This site asks a binder to cover a leucine-rich surface of helices and loops while accommodating the aspartates and asparagines scattered through it. Nonpolar side chains gain from burial, but a buried carboxylate or amide needs a partner in place of the water it loses. The target is a bacterial bifunctional deaminase-reductase C-terminal domain-containing protein from Weissella, and the binder is an antibody Fv.

Target sequence, which may be a single domain: MSRQVIFYGAITLDGYLADDHDNLDWLLNLDTDINDADVSYPEFIKTVDTTLSGKNTYLTTKTLLDGADFYPDKTNYIFSKSLTTCDDGQIINDESATDFVRRLKQQPGQNIWIIGGGPLLSELLASQLVDQLQVQIAPVLLGSGKRLFDQLPEPTQLTLTNTTHFGSLAEVTYTIKH

Starting Fv: VH: QVQLVQSGAEVKKPGSSVKVSCKASGGFFLLLQLSWVRQAPGQGLEWMGWIIPMFGVTNYAQKFQGRVIITADESSNTAYMELNSLKSEDTAVYYCAKRDFDVDEDSGRYELGDLDIWGQGTMVTVSS VL: DIVLTQTPLSLPVSLGDQASISCRSSQSLLDSDGDTYLHWYLQKPGQSPKLLIYKVSWQLSGVPDRFSGSGSGTDFTLKISRVEAEDLGVYFCSQALISPPITFGAGTKLELK

Predicted starting complex, target first:
């Protein structure tokens, strides 16, 4: 099987990854009983050796990590023209995400995880480089913020491959039709 | 709001191990930063380490490196602290605590706060 | 490790007194982000510690106005303008600028004369 490019992550029911300041209060303060449900993350993360992040996704995650290394057992690529240093990943600032990921998919390895954000995902979707969307939908309407799916040039058709839930979180898994 | 409930008191012999649990309710367990802090009788607070379950990332205080193992079980929203090779000086109340996130007034973005939610504590007595 | 030194270790008071507790850090707690990561906790008898003030002077919701924090760099003070019975217990300062480890002061016991 060729190397798969996968988005895996949670959104609000109305489609937001984060609030207008890239904060995740809606997720961190969920009043939900996920604790008695199976979660997909432990099995998902075993299939991944590489991560892709935009700048804001990386910085928000580093705050959550309290300065610990960003996925130290993975190869981490951060797409940013403004970051100057990164101790726990490689900054990609001299080519497009499209060109880089197209080349990366030709290399041997495990799956490639798009952590976020929306702009990075949209570019890779438009370039037909995304293979799967595995999305957890939280029981929250945020009303404004940073959308997961924004600025797609054309409708993208999907094939449903799985649905499940973990307490109050719904999860849907789609593959992309090409 | 997040709530943390710990396992009950334990009496242990020197050289044995103890494993204390901390069950979280509320919030999103995978992204909580959960610390363990102990307090010997009549003494101050001593930070032992933390875990963020989603990333599998732990940090330990150097004093406890090699003796402490902090783990998380995502299916039960429970963190564990195991302390090995117990000595009498390990007699203490062991707390789990959650770290908060503050909003920076200038940028509007998150930054780390301090330990805002604490479990009730677990007394561990090490005696022969 | 950053060492926090509290004085006094015991502070006997009468109800209605003003109380002042000092915390000195072995190094500056000012971060490059402009914030100072010094926090104050109260532990009442038989209870777990409770956060009162974070980043020197910011009160948590529900903390009475009689509590105030001040200081900069290495020297910090917690003041109680008028001590009430519910304020009795042990006060700890803590730092989170360098973690691991988070460190705590030895505590100041606020108790009745």
């Amino acid at each position: 099987m060729s190397r798969q490019v996968i988005f895996y992550g949670a959104i609000t029911l109305d489609g937001y990854l984060a609030d207008d300041h890239d904060n995740l209060d809606w997720l961190l303060n969920l009043d939900t009983d996920i604790n008695d449900a199976d979660v997909s993350y432990p099995e998902f993360i075993k299939t991944v050796d590489t991560t892709l992040s935009g700048k804001n996704t990386y910085l928000t995650t580093k705050t959550l990590l309290d300065g610990a290394d960003f996925y130290p057992d993975k190869t981490n690529y951060i797409f940013s023209k403004s970051l100057t240093t990164c101790d726990d990943g490689q900054i990609i600032n001299d080519e497009s995400a499209t060109d880089f990921v197209r080349r990366l998919k030709q290399q041997p390895g495990q799956n490639i995880w798009i952590i976020g954000g929306g702009p990075l995902l949209s570019e890779l979707l438009a370039s037909q480089l995304v293979d799967q969307l595995q999305v957890q939908i939280a029981p929250v309407l945020l009303g404004s913020g940073k959308r997961l799916f924004d600025q797609l040039p054309e409708p993208t058709q999907l094939t449903l491959t799985n649905t499940t839930h973990f307490g109050s979180l719904a999860e849907v898994t789609y593959t992309i039709k090409h | 709001q997040v709530q943390l409930v710990q396992s009950g008191a334990e009496v242990k012999k020197p050289g044995s191990s103890v494993k204390v649990s901390c069950k979280a309710s509320g919030g999103f367990f995978l992204l909580l930063q959960l610390s363990w802090v102990r307090q010997a009788p009549g003494q101050g607070l001593e930070w032992m380490g933390w875990i963020i379950p989603m990333f599998g990332v732990t940090n330990y205080a150097q004093k406890f490196q090699g003796r402490v193992i902090i783990t998380a079980d995502e299916s039960s929203n429970t963190a564990y602290m195991e302390l090995n090779s117990l000595k009498s000086e390990d007699t203490a109340v062991y707390y789990c605590a959650k770290r908060d996130f503050d909003v920076d007034e200038d940028s509007g973005r998150y930054e780390l706060g301090d330990l805002d939610i604490w479990g009730q504590g677990t007394m561990v007595t090490v005696s022969s | 490790d950053i060492v926090l030194t509290q004085t006094p270790l015991s502070l006997p008071v009468s109800l209605g007194d003003q109380a002042s507790i000092s915390c000195r850090s072995s190094q500056s707690l000012l971060d490059s982000d402009g914030d100072t990561y010094l926090h104050w906790y109260l532990q009442k008898p038989g209870q777990s510690p409770k956060l009162l003030i974070y980043k020197v002077s910011w009160q948590l919701s529900g903390v009475p106005d009689r509590f105030s924090g001040s200081g900069s760099g290495t020297d910090f003070t917690l003041k109680i303008s008028r001590v009430e019975a519910e304020d009795l217990g042990v006060y700890f300062c803590s730092q989170a600028l360098i973690s691991p480890p988070i460190t705590f002061g030895a505590g100041t016991k606020l108790e009745l004369k």

All structures and outcomes here are computational predictions, not measurements. Numbering is sequential along each chain. Binder residues carry VH or VL, and residues without a prefix are the target's.

At the start, VH F28, VH L30 and VH L31 of CDR-H1 lie against L27, L28, I34 and Y41, while VH I52, VH F55 and VH V57 of CDR-H2 surround L65. CDR-H3 supplies salt bridges from VH R99 to D66 and from VH R109 to D22. Each trial is compared with the parent, meaning the best design so far.

Upon VH G108→L/Y110→S, the complex is predicted to form less readily. VH Y110 lies against N23, L24, D25 and L28 and hydrogen bonds to N23 and D25, whereas serine keeps no lasting contact. The leucine only grazes the target and lacks the backbone hydrogen bond that VH G108 makes to N23. Hydrogen bonds from VH G27 to L30 and from VH Q33 to D66 also disappear. Either replacement could be responsible, and the parent stays.

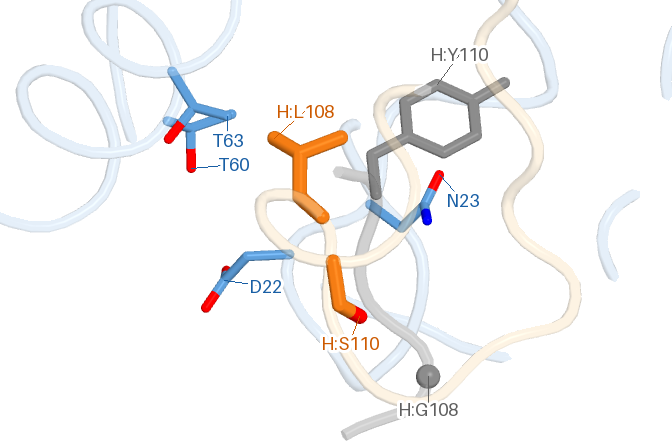
VH G108→L/Y110→S near D22, N23, T60 and T63, with the parent laid onto the new pose, old side chains in gray, new ones in orange and target residues in blue. In every panel, a dashed line is a polar contact in that particular model; some don't hold up in repeat predictions, and the text doesn't count them.

The variant VH F28→L/Y110→D gives about the same predicted affinity and is not kept. Leucine holds L27 but gives up I34. Aspartate retains both the packing and the backbone hydrogen bond with N23, although it sits near the like charge of D25. The hydrogen bonds from VH G27 and VH Q33 are lost again, which suggests that their loss alone does not explain the previous trial.

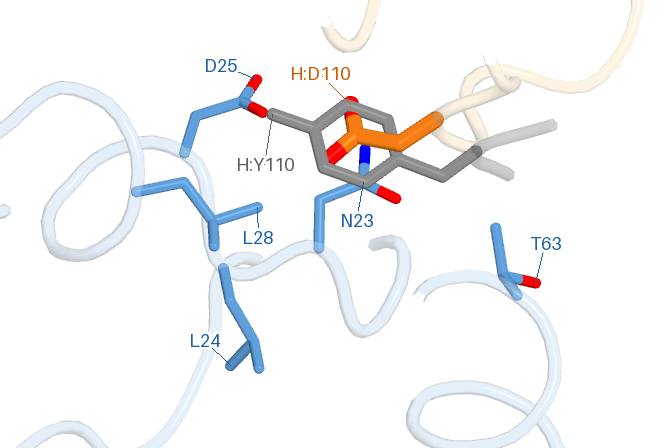
VH Y110→D beside N23, L24, D25, L28 and T63.

With VH G27→D/R109→K, the binder is expected to grip the target far worse. In the parent, VH G27 bonds backbone to backbone with L30, and VH R109 pairs with D22. The variant cannot be placed reliably, so its contacts are unknown. A side chain may crowd the close backbone approach, or lysine may fail to reproduce the geometry of arginine. Neither is kept.

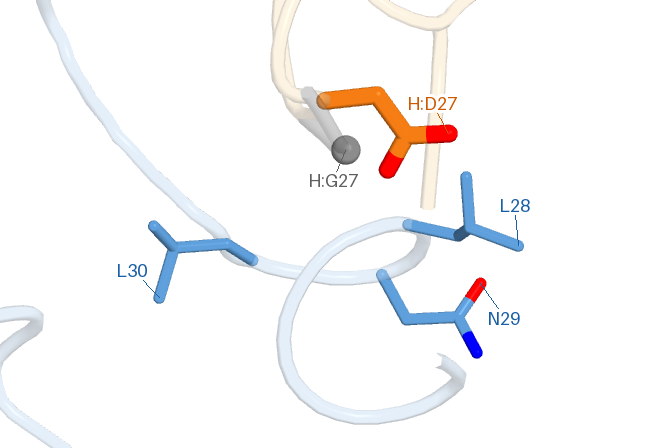
VH G27→D with L28, N29 and L30.

According to the prediction, VH I52→S/F55→L/S107→Y binds far worse than the parent, which stays. VH I52 rests on L65, VH F55 fits against T61, L65 and Y71, and VH S107 only brushes H21. No dependable pose emerges for the variant. Thinner nonpolar cover over L65 is a plausible cause, though the new tyrosine cannot be cleared.

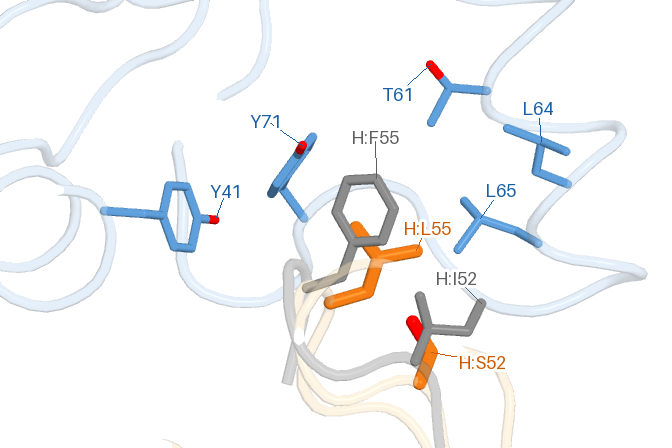
VH I52→S/F55→L with Y41, T61, L64, L65 and Y71.

The model suggests that VH I52→N/L112→I leaves affinity far lower than before, and the pair is dropped. The original residues contact L65 and D66 respectively, but the variant's position is uncertain. A polar amide is probably a poor neighbour for L65, and branching nearer the backbone at VH 112 may disturb CDR-H3.

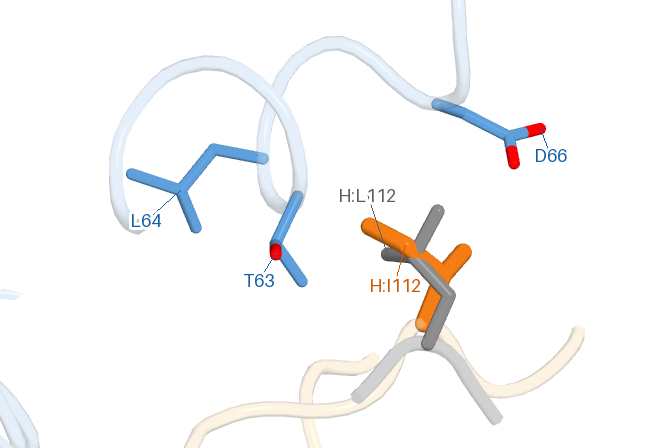
VH L112→I beside T63, L64 and D66.

Upon VH L32→A/R109→Y, the modelled complex forms less readily, so the parent stays. VH L32 has no persistent target contact, while VH R109 provides a charge for D22 that tyrosine cannot. Without a trustworthy pose, loss of that salt bridge is only a candidate explanation, as is weaker internal support for CDR-H1.

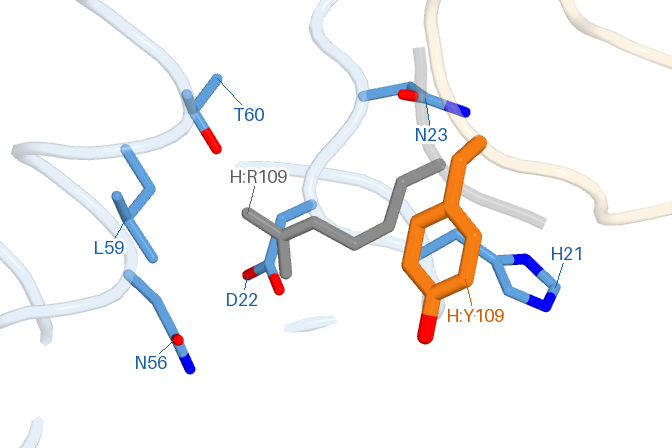
VH R109→Y with H21, D22, N23, N56, L59 and T60.

The variant VH F28→Y/G56→D/Y110→H brings a gain in predicted affinity and becomes the parent. VH Y28 keeps L27 but not I34, and VH 56 has no stable target contact before or after. VH H110 preserves the hydrogen bonds to N23 and the D25 side chain, and still leans on N23, but covers less of the target than tyrosine. These contacts do not explain the gain, and no replacement can be credited alone.

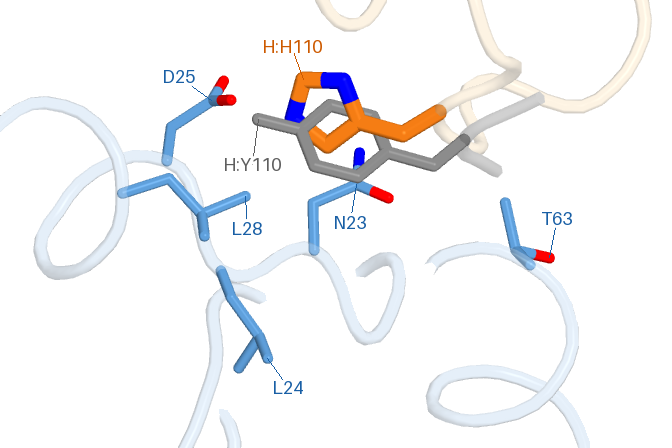
VH Y110→H beside N23, L24, D25, L28 and T63.

With VH G27→L/L30→V/L112→H, the binder's computed grip is far worse, and the variant is set aside. The original residues supply, in order, the backbone bond to the target's L30, packing against Y41 and contact with D66. The new pose is too uncertain to interpret. Both trials that give VH 27 a side chain fare badly, consistent with a need for glycine, although neither isolates it.

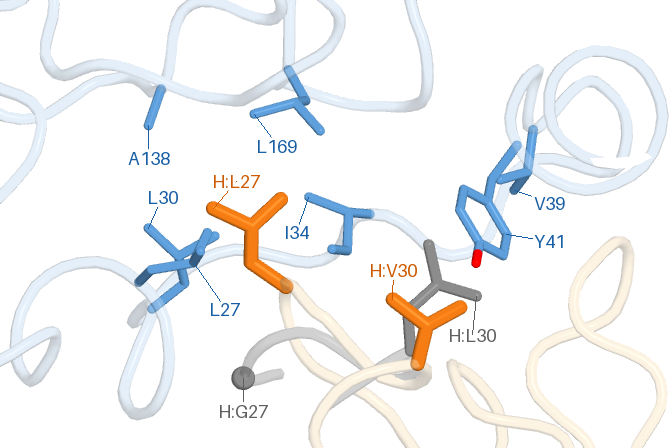
VH G27→L/L30→V laid onto the parent's pose, near target residues L27, L30, I34, V39 and Y41.

According to the prediction, VH I52→V binds better than the parent, and it is carried forward. Isoleucine contacts L65, whereas valine contacts both L64 and L65. Nearby, VH M54 gains a backbone hydrogen bond to Y71 and VH F55 reaches F70. As a lone replacement, valine earns the credit. Removing one carbon while staying branched and nonpolar probably lets CDR-H2 settle closer.

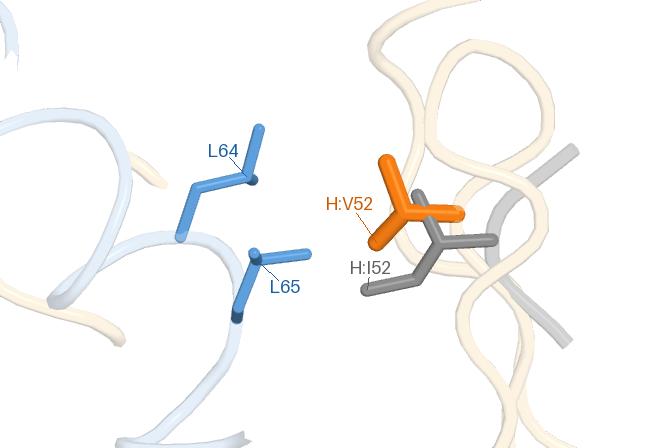
VH I52→V beside L64 and L65.

The model suggests that VH D102→Y/VL A96→T leaves affinity higher than before, and both join the parent. VH D102 hydrogen bonds to N23, but the tyrosine makes no sustained contact, nor does either residue at VL 96. Elsewhere, VH L30 gains packing against D38. The benefit may be indirect, or may come from removing a negative charge near an acidic surface; the contacts do not decide.

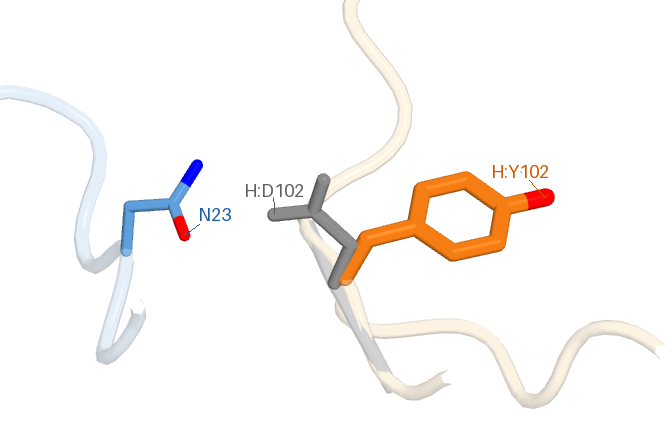
VH D102→Y with N23.

Upon VH L31→I/L112→Q, the complex is predicted to form far less readily, and the parent stays. Isoleucine keeps L28 and L64 and adds L27. Glutamine remains against D66 but trades leucine's packing on T63 and L64 for a hydrogen bond to the T63 backbone. VH V52 also loses L64, VH F101 loses T60, and VH H110 loses its bond to the D22 backbone while gaining contact with N23. The new hydrogen bond seems not to repay looser packing along this helix, though either replacement could cause that loosening.

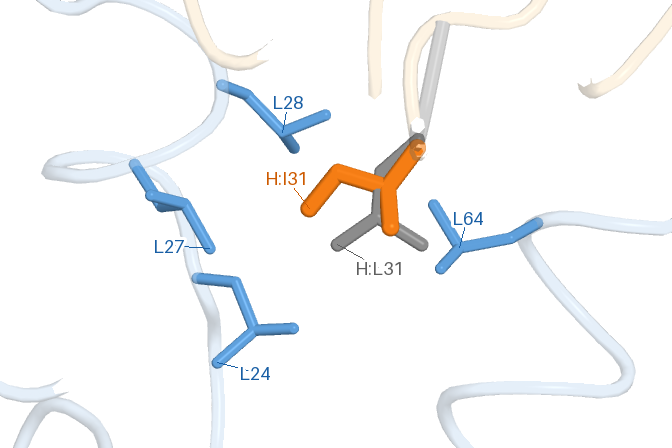
VH L31→I among L24, L27, L28 and L64.

The variant VH Y28→R/Q33→F/F55→L shows a large loss of predicted affinity and is dropped. In this parent, VH Y28 lies against L27, D38 and L169 and hydrogen bonds to D38. VH Q33 bonds to the L64 backbone, and VH F55 spans T61, L65, F70 and Y71. The variant has no reliable pose, but losing both rings and the amide could undo several anchors at once.

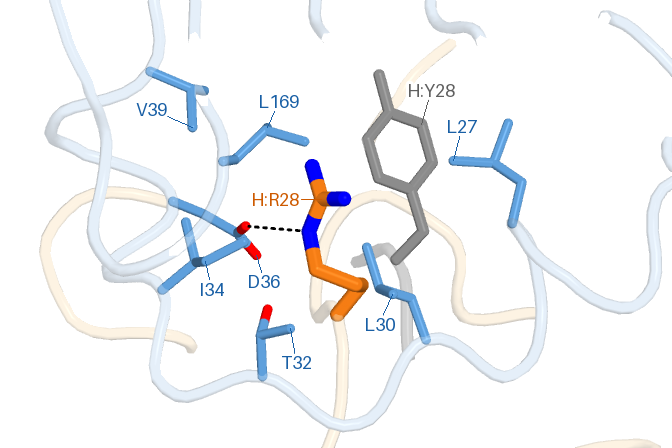
VH Y28→R with L27, L30, T32, I34, D36, V39 and L169.

With VH G26→L/W50→V, the binder is modelled to grip far worse, so neither is kept. Leucine settles against T32 and D33, where glycine only skims L30 and T32, and VH V103 gains D22. However, valine loses the tryptophan's contacts with L65 and A68, and VH Q33 loses its bond to L64. Added contact at the edge apparently cannot offset uncovering L65, though the leucine may carry its own cost.

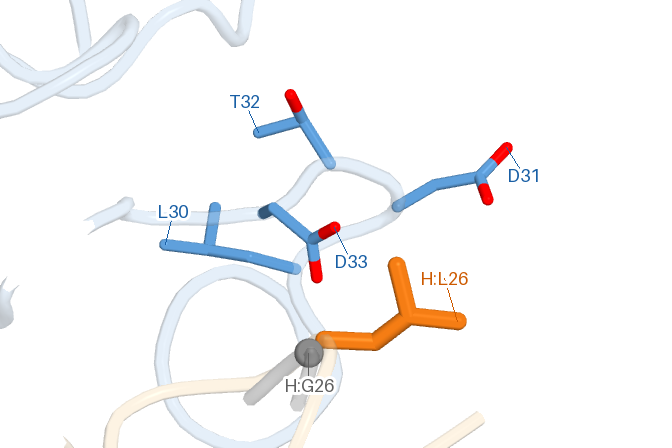
VH G26→L beside L30, D31, T32 and D33.

According to the prediction, VH V52→A binds far worse than the parent, and valine stays. Valine engages L64 and L65, while alanine scarcely reaches L65. VH L30 loses D38, VH L31 shifts from L64 to L27, and VH F55 loses F70. A new salt bridge from VH K23 to D36 does not compensate. This position appears sensitive to size, with alanine too small and isoleucine larger than ideal.

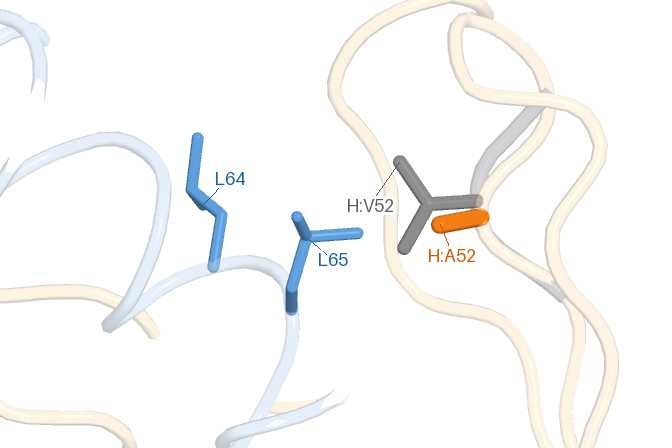
VH V52→A beside L64 and L65.

The best design carries VH F28→Y/I52→V/G56→D/D102→Y/Y110→H and VL A96→T. It is predicted to bind far better than the starting Fv, with a confidently modelled interface.

Its sequence: VH: QVQLVQSGAEVKKPGSSVKVSCKASGGYFLLLQLSWVRQAPGQGLEWMGWIVPMFDVTNYAQKFQGRVIITADESSNTAYMELNSLKSEDTAVYYCAKRDFYVDEDSGRHELGDLDIWGQGTMVTVSS VL: DIVLTQTPLSLPVSLGDQASISCRSSQSLLDSDGDTYLHWYLQKPGQSPKLLIYKVSWQLSGVPDRFSGSGSGTDFTLKISRVEAEDLGVYFCSQTLISPPITFGAGTKLELK

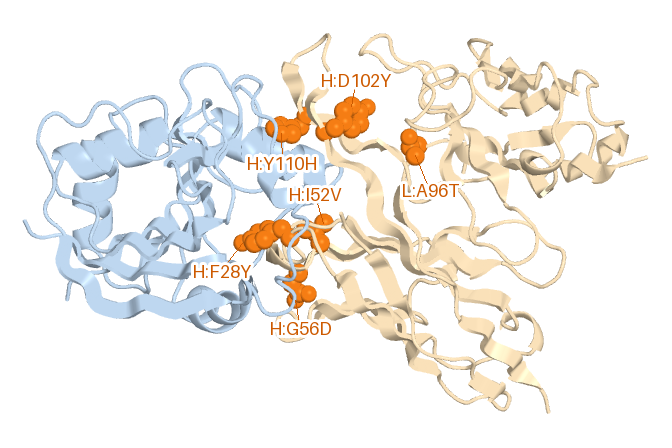
The whole final complex, with the target in pale blue, the binder in pale orange and side chains that differ from the start as orange spheres.

The predictions favor close nonpolar cover over L64 and L65. The firmest evidence is for a small branched side chain, valine, at VH 52. Around it, the best design uses aromatic VH W50, VH F55 and VH F101 and aliphatic VH L31, VH V57 and VH L112, while VH L30 and VH M54 cover Y41. Polar partners border this packing: VH R99 pairs with D66, VH Q33 bonds to the L64 backbone, VH Y28 to D38, and VH G27 to the backbone of L30. VH H110, which ends up bonding to T60 and the D22 backbone, occupies a more tolerant position.

The predictions argue directly against alanine at VH 52. With less certainty, because the replacements come in combinations, they also disfavor polar residues there, a side chain at VH 27, smaller aliphatic residues at VH 50 or VH 55, and replacing VH R109 or VH L112. Above all, they favor preserving the fit around L64 and L65 over adding a hydrogen bond or salt bridge at its expense.